Antibody Fv design against a DUF2188 domain-containing protein

The target is a DUF2188 domain-containing protein from Fibrella aestuarina.

Target sequence: MRQKVYTVELFSSMQKWGIQLTDSDKRFPFFEFHPTQSEAVRLAREAAAVDQQKGIVARVVVKDEQGGPEQTYTYSLGT

Starting Fv, numbered sequentially along each chain: VH: QVQLQQPGAELVQPGTSVRLSCKASGYSLNTSYAHWVKQRPGQGLEWIGEIDTEIGETNYNEKFKTKATLTVDKSSSTAYMQLSSLTSEDSAVYYCTRPIILHGAFKYWGQGTLVTVSA VL: DIQMTQSPASLSASVGETVTITCRASGNIGYDLAWYQQKQGKSPQLLVYNVDNLADGVPSRFSGSESGTQYSLKINSLQPEDFGSYYCQHNSYGTTTFGSGTKLELK

Predicted complex (target, then binder):
Amino acid sequence: MRQKVYTVELFSSMQKWGIQLTDSDKRFPFFEFHPTQSEAVRLAREAAAVDQQKGIVARVVVKDEQGGPEQTYTYSLGT
Amino acid sequence: QVQLQQPGAELVQPGTSVRLSCKASGYSLNTSYAHWVKQRPGQGLEWIGEIDTEIGETNYNEKFKTKATLTVDKSSSTAYMQLSSLTSEDSAVYYCTRPIILHGAFKYWGQGTLVTVSA
Amino acid sequence: DIQMTQSPASLSASVGETVTITCRASGNIGYDLAWYQQKQGKSPQLLVYNVDNLADGVPSRFSGSESGTQYSLKINSLQPEDFGSYYCQHNSYGTTTFGSGTKLELK
Repeated sequence: MRQKVYTVELFSSMQKWGIQLTDSDKRFPFFEFHPTQSEAVRLAREAAAVDQQKGIVARVVVKDEQGGPEQTYTYSLGT
Repeated sequence: QVQLQQPGAELVQPGTSVRLSCKASGYSLNTSYAHWVKQRPGQGLEWIGEIDTEIGETNYNEKFKTKATLTVDKSSSTAYMQLSSLTSEDSAVYYCTRPIILHGAFKYWGQGTLVTVSA
Repeated sequence: DIQMTQSPASLSASVGETVTITCRASGNIGYDLAWYQQKQGKSPQLLVYNVDNLADGVPSRFSGSESGTQYSLKINSLQPEDFGSYYCQHNSYGTTTFGSGTKLELK
């Protein structure tokens, strides 16, 4: 079953919030960087919702400024 | 607003090399891959390869593996493609393009550089 | 290597007609399929992503669909601005392939 994980974390060297997409069907992660955590989270959640509509299990893992856990959103295929 | 800026044209001689540039501006500088696409006059699109703009890792279409070399300059937000040993077969428009995380499809396109290899 | 076989290569139609363009993938690509429109002398523009999701600003007369490894782009009630070339694409972070293209011309 194809699974995607969007990890949102601060890349301190860049001073930007990165979304790292790991996709079980792809060899390499995709990165996309944004100026704020809230923008990165919004985009990651939008992407995960589209994945769910296509039958792909997705999660959005949000880290705080120190890299600790803050929030996880799960986009499962239903019951 | 994302823009990918490419020079409009390059006139080059056979047997030489040319380096094409693609300067990104706007928040979409932030995507990890830049892609390059070839289009000969009146013909379709051919994918050349991709480069991770953060770490410089490349992946090429096998057809172009010895023709094209992709690099990136992070400080200037510019991706480069060098075409070597130019022949008339290399006369084409070359686009740079970038995907977004929403879907991985090529949302942003440069206007293309017309490379003309003169006889 | 996934190949995309696109048909037809050219198509003549009148304003107001409905047309369908197809691509067949040589293997299973799931929902990793996009459609692009290219006007004469311009860059390609994304029309459809993930088989059937319209890109921002694309009119609802465009629609995408799939059946197995066959993918279709349908244009209902053609408008003058719809003439140009169309390409399907298997879009992947590690590999990508375009279809050969369909030139849609005014009859």

All structures and binding outcomes here are computer predictions, and none has been measured.

Mutant 1 combines H:G56D, L:D52N and L:S92D (H: and L: mark the binder's heavy and light chains; target residues have no prefix). H:G56 in CDR-H2 has no stable contact, L:D52 in CDR-L2 forms a salt bridge with K54, and L:S92 in CDR-L3 grazes K26. The mutant ranks better than the start and becomes the running best. L:N52 hydrogen-bonds to K54, H:D56 stays unengaged, and H:S32 loses its backbone bond to F31. L:D92 gains a salt bridge with K26, a plausible source of the improvement.

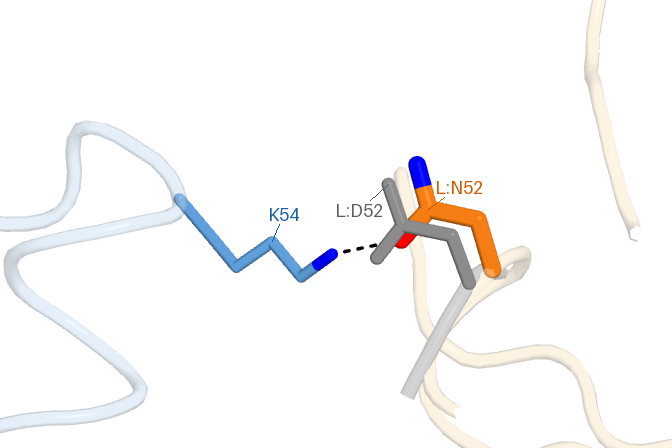
L:D52N beside K54, with the old side chain gray, the new one orange and target residues blue. Here and below, any dashes link polar atoms that lie close in one sampled model; the text goes by what most predictions agree on, which may be fewer bonds.

Mutant 2 carries H:S32T, H:D56G and H:I100L. H:S32 in CDR-H1 brushes F31 and F33, H:D56 has no steady partner, and H:I100 in CDR-H3 brushes F30 and E32. The predicted effect is strongly negative. No reliable pose emerges, and such faint original contacts do not explain why.

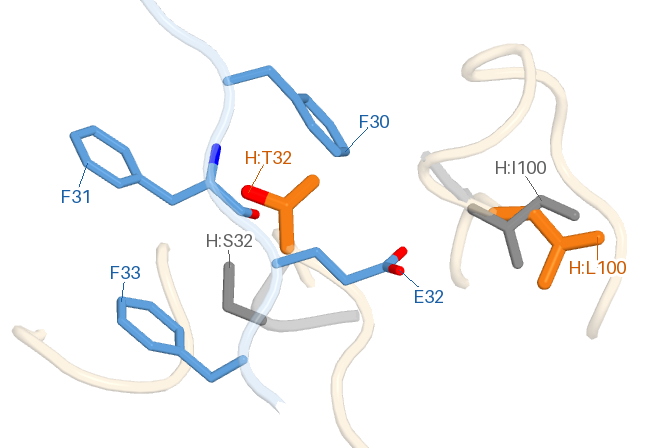
H:S32T and H:I100L near F30, F31, E32 and F33, overlaid on the earlier pose.

Mutant 3 joins H:I100L to two CDR-H1 mutations, H:S28A and H:N30T. The old residues only skim the target, H:S28 at H34, H:N30 at F33 and H:I100 at F30 and E32. It ranks far worse, with no dependable pose. H:I100L is shared with mutant 2, but neither mutant tests it alone.

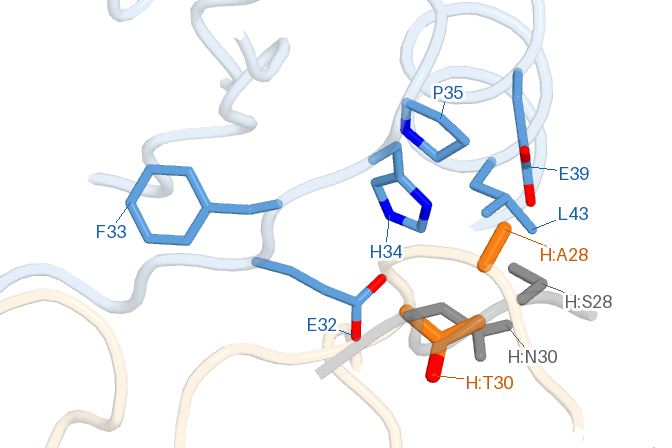
H:N30T and H:S28A near F33, H34 and P35, overlaid on the earlier pose.

Mutant 4 makes H:S28K, H:I101V and L:D32Q. H:S28 skims H34, while H:I101 in CDR-H3 lies against Y6, I19, L21, F30 and E32 and bonds to E32 through its backbone. L:D32 in CDR-L1 forms salt bridges with R2 and K26. The result ranks far worse and cannot be placed confidently. Valine may underfill the hydrophobic patch, and glutamine lacks the charge that complements the basic pair.

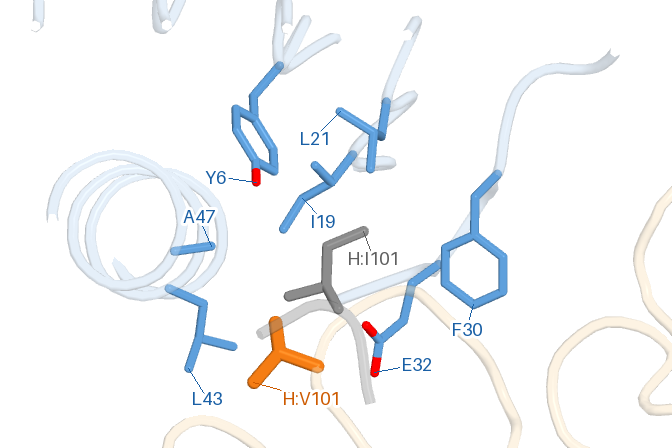
H:I101V among Y6, I19, L21, F30 and E32.

Mutant 5 brings together H:N30T, H:S32T and, in CDR-H2, H:D52H. All three old residues make only glancing contact with F31 or F33. The predicted effect is positive, and this becomes the running best. The pose shifts: H:H52 rests against F31 and F33 and hydrogen-bonds to the F31 backbone, H:T32 meets E32, and H:T30 has no steady contact. H:T31 and H:Y33 gain bonds to the backbone of F33 and F31 respectively, and H:L102 takes over the hydrophobic patch from H:I101. Histidine probably suits this exposed aromatic strand better than aspartate because it offers both a ring and a hydrogen-bond donor, though it is not tested alone.

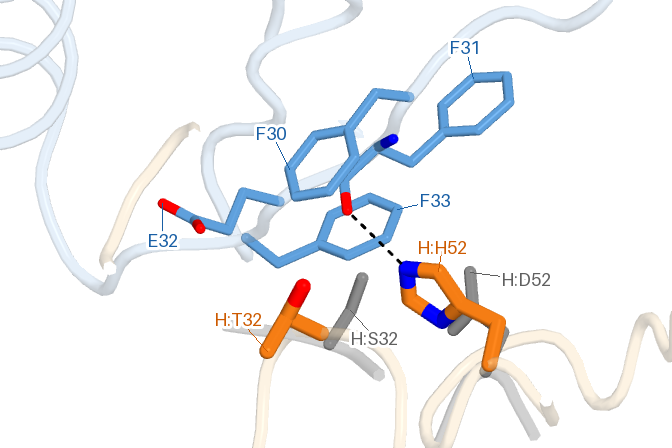
H:D52H and H:S32T along F30, F31, E32 and F33.

Mutant 6 consists of H:T32S, L:D92S and L:T96S. H:T32 lies against E32, L:D92 holds the K26 salt bridge, and L:T96 in CDR-L3 has no stable contact. It ranks far worse. The pose moves again, with H:I101 back on Y6, I19 and F30. H:S32 makes a backbone bond with F31, but H:T31 and H:Y33 lose their bonds to the strand, and L:S92 lets go of K26. The missing charge pair is a likely contributor.

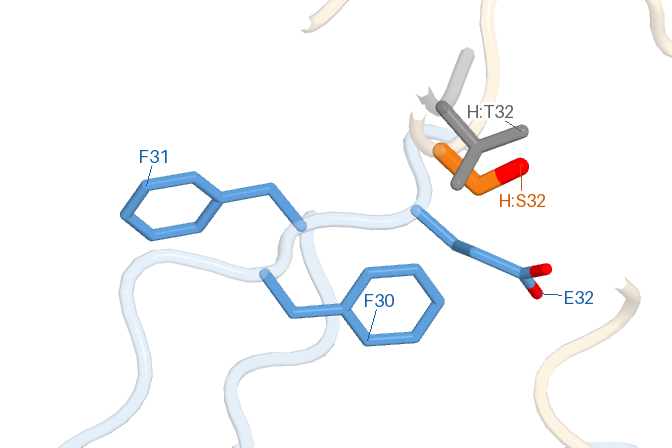
H:T32S beside F30, F31 and E32.

Mutant 7 introduces H:H52P, H:L102F and L:Y31S. H:H52 engages F31 and F33. H:L102 in CDR-H3 nestles among Y6, I19, F30, E32, L43 and A47, with a backbone bond to E32, and L:Y31 in CDR-L1 lies along K54 and bonds to its backbone. The predicted effect is strongly negative. H:P52 disengages, H:F102 occupies the patch without the E32 bond, and L:S31 bonds to R2 instead. New light-chain contacts with R27 apparently cannot offset these losses and that of the L:D92 salt bridge.

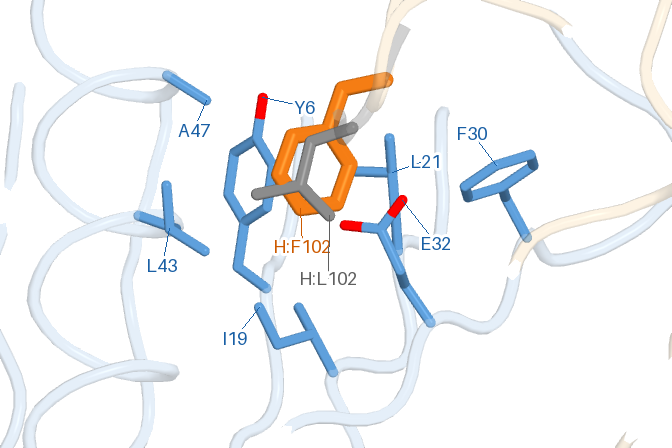
H:L102F among Y6, I19, F30, L43 and A47.

Mutant 8 comprises H:T31N and H:Y33F in CDR-H1 and H:E54K in CDR-H2. H:T31 pairs backbone to backbone with F33, H:Y33 leans on F30 and bonds to the F31 backbone, and H:E54 contacts M14 and F33 and forms a salt bridge with K16. The mutant ranks far worse, without a trustworthy pose. Phenylalanine lacks the tyrosine hydroxyl, and lysine would face the like-charged K16, so either could be responsible.

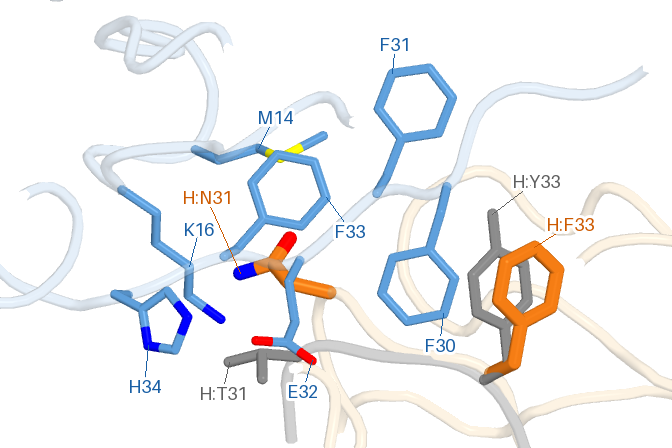
H:T31N and H:Y33F near F30, F31 and F33, overlaid on the earlier pose.

Mutant 9 has H:L102T, L:Y31M and L:Y93S. H:L102 fills the hydrophobic patch, L:Y31 lies along K54, and L:Y93 in CDR-L3 covers L21, K26 and F30. Here the predicted effect is strongly negative, and no convincing complex forms. Putting small polar residues in place of the leucine and L:Y93 probably leaves too much nonpolar surface uncovered.

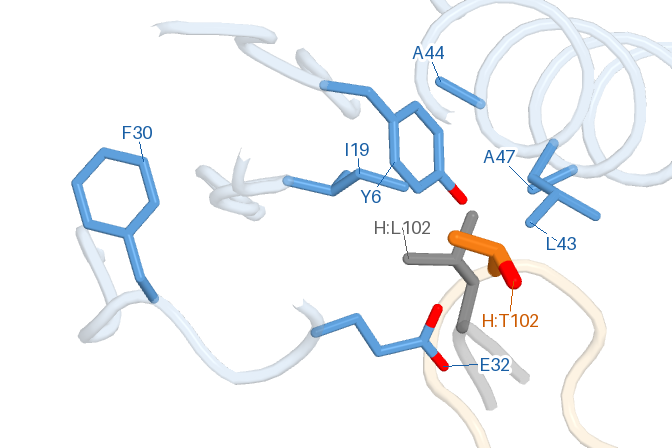
H:L102T facing Y6, I19, F30, L43 and A47.

Mutant 10 pairs H:L102S with L:N52Y, replacing the leucine in the patch and the asparagine bonded to K54. It ranks worse. H:S102 reaches only A47, L:Y52 finds no steady partner, and L:N50 also loses its bond to K54. H:I101 moves onto I19 and L21, which may partly compensate for the missing leucine.

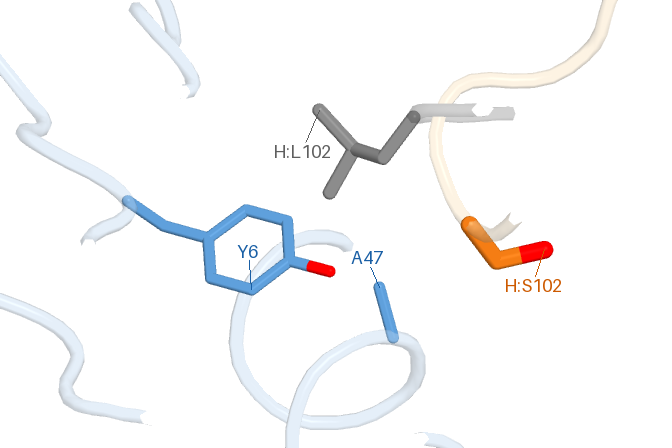
H:L102S near Y6 and A47, with the old binder overlaid on the new pose.

Mutant 11 combines H:Y33S, L:N52W and L:D92Y. The old residues contact F30 and F31, K54, and K26, respectively. This one ranks far worse and yields no reliable pose. Serine is probably too short to stand in for tyrosine, while bulky aromatics are likely poor substitutes for the small polar partners of the two lysines.

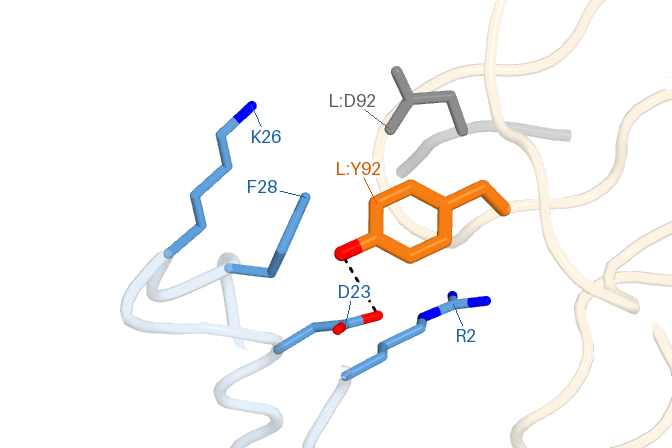
L:D92Y near R2, D23, K26 and F28.

Mutant 12 carries H:S28A, H:L29I and L:N91G. In CDR-H1, H:S28 has no stable contact and H:L29 rests on P35, while L:N91 in CDR-L3 grazes K26. The predicted effect is negative. H:I29 only skims F33, H34 and P35, and the other two positions make much the same contacts as before. The bonds from H:Y33 to F31 and from L:N50 to K54 disappear, suggesting an indirect change in how the loops sit.

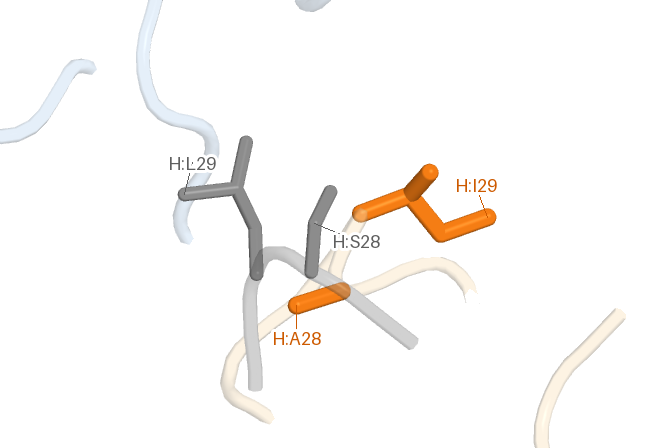
H:L29I and H:S28A, with the old binder overlaid on the new pose and no target residue near enough to draw.

Mutant 13 makes H:T32S and H:I100L. H:T32 lies against E32, which H:I100 just brushes. It ranks better and is carried forward as the running best. Both new residues contact E32 as the old ones did, so their contacts do not explain the gain. Each mutation has appeared in a mutant that ranked far worse, showing how much an outcome depends on the accompanying residues.

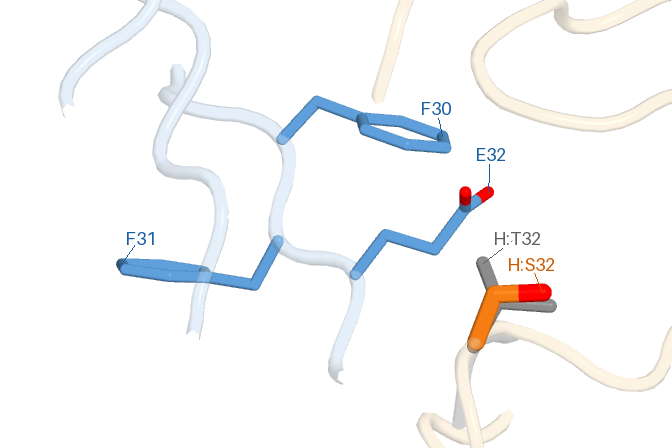
H:T32S next to F30, F31 and E32.

Mutant 14 contains H:I55T, H:L102F and L:D92S. H:I55 in CDR-H2 sits against M14, F31 and F33, H:L102 occupies the patch, and L:D92 pairs with K26. The predicted effect is strongly negative, leaving the pose uncertain. Reduced hydrophobic cover, a bulkier residue in the patch and the missing charge could each contribute.

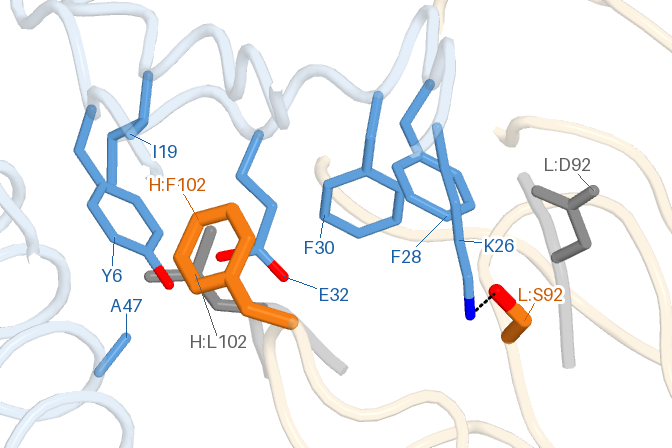
H:L102F and L:D92S with Y6, I19, K26, F30 and A47.

Mutant 15 introduces H:Y33F, H:H52F and L:Y31K. H:Y33 and H:H52 each combine aromatic packing with a hydrogen bond to the F31 backbone, and L:Y31 lies along K54. It ranks far worse, with no credible pose. Phenylalanine keeps a ring but cannot make those side-chain bonds, and the added lysine may repel K54.

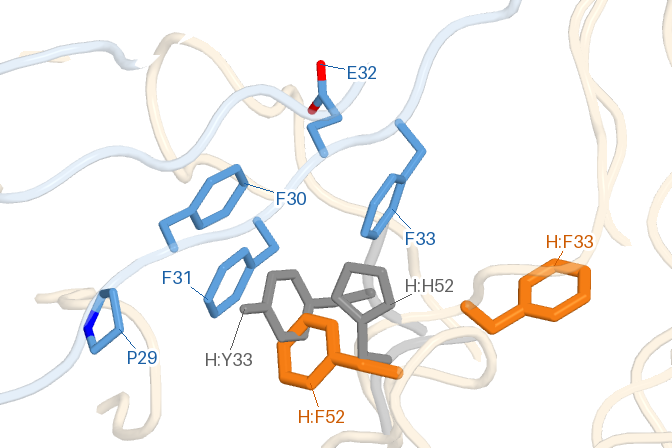
H:H52F and H:Y33F near F30, F31 and F33, overlaid on the earlier pose.

Mutant 16 pairs L:N91G with L:T96S in CDR-L3. In the running best, L:N91 bonds to K26 through its backbone, and L:T96 has no steady contact. The predicted effect is strongly negative. L:G91 only grazes K26, and L:S96 remains unengaged. Glycine may loosen the loop, although the small contact change hardly accounts for so large a drop.

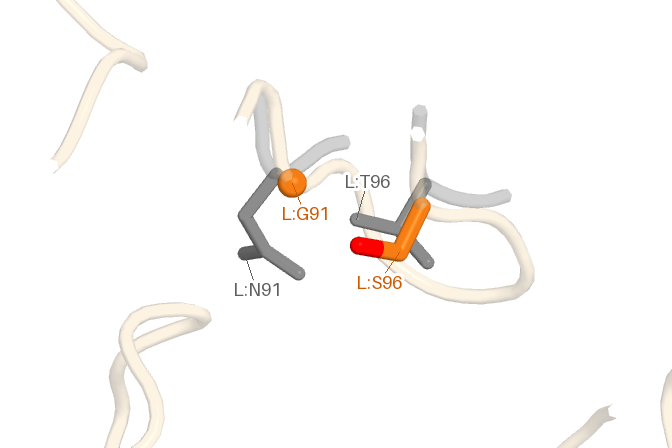
L:N91G and L:T96S, with no target residue near enough to draw.

Mutant 17 combines H:T31W, H:H52M and H:I101K. H:T31 pairs with the F33 backbone, H:H52 engages F31 and F33, and H:I101 touches L43. The mutant ranks far worse. H:W31 keeps the backbone pairing, H:K101 lies against E32 and L43, and H:M52 keeps the packing but loses the bond to F31. H:E54 also loses its salt bridge with K16. Packing alone seems unable to replace these polar contacts.

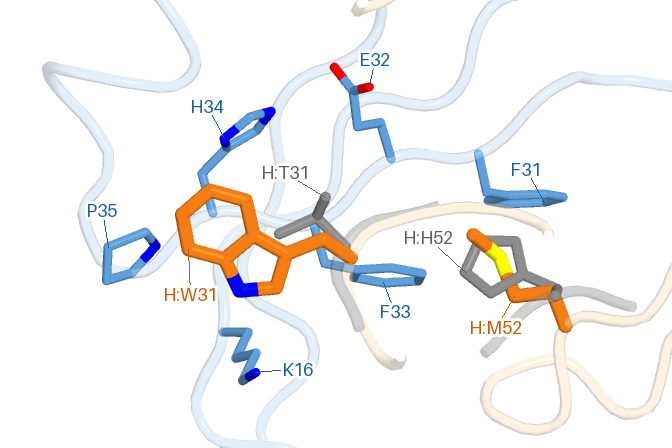
H:H52M and H:T31W near K16, F31, F33 and H34.

The best design overall is mutant 13, which ranks far better than the start and has a moderately confident predicted interface. It retains H:N30T, H:D52H, H:G56D, H:I100L, L:D52N and L:S92D.

Final sequence: VH: QVQLQQPGAELVQPGTSVRLSCKASGYSLTTSYAHWVKQRPGQGLEWIGEIHTEIDETNYNEKFKTKATLTVDKSSSTAYMQLSSLTSEDSAVYYCTRPLILHGAFKYWGQGTLVTVSA VL: DIQMTQSPASLSASVGETVTITCRASGNIGYDLAWYQQKQGKSPQLLVYNVNNLADGVPSRFSGSESGTQYSLKINSLQPEDFGSYYCQHNDYGTTTFGSGTKLELK

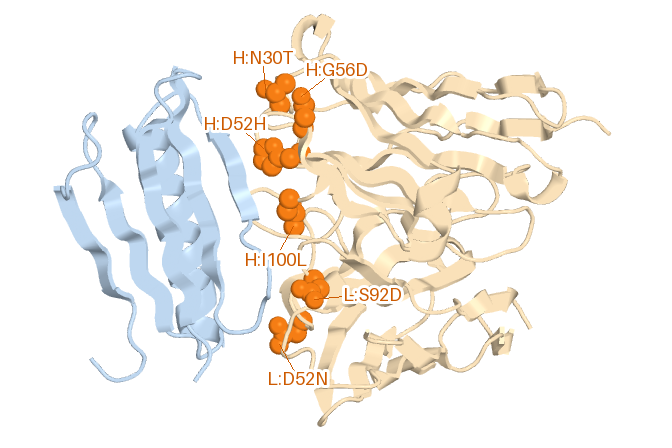
The final complex, with the target pale blue, the binder pale orange and side chains that differ from the start as orange spheres.

The predictions favor a binder that both covers the F30 to F33 strand and hydrogen-bonds to its backbone. H:Y33 and H:H52 do this with rings bearing polar groups, supported by backbone pairing from H:T31. Nearby, H:I55 supplies nonpolar cover for M14, F31 and F33, and H:E54 supplies a negative charge for K16. The patch formed by I19, F30, L43 and A47 appears to suit leucine at H:102, with L:Y93 covering the adjacent L21. On the basic side, the favored partners are aspartates at L:32 and L:92 for R2 and K26, and L:Y31, L:N50, L:N52 and L:N53 around K54.

The predictions disfavor mutants that remove the hydrogen-bonding groups at H:33 or H:52, put serine, threonine or phenylalanine at H:102, remove the acids facing K26, set lysine opposite a target lysine, or place glycine at L:91 or a large aromatic at L:52. Every mutant changes several residues, so these preferences are inferred from combinations.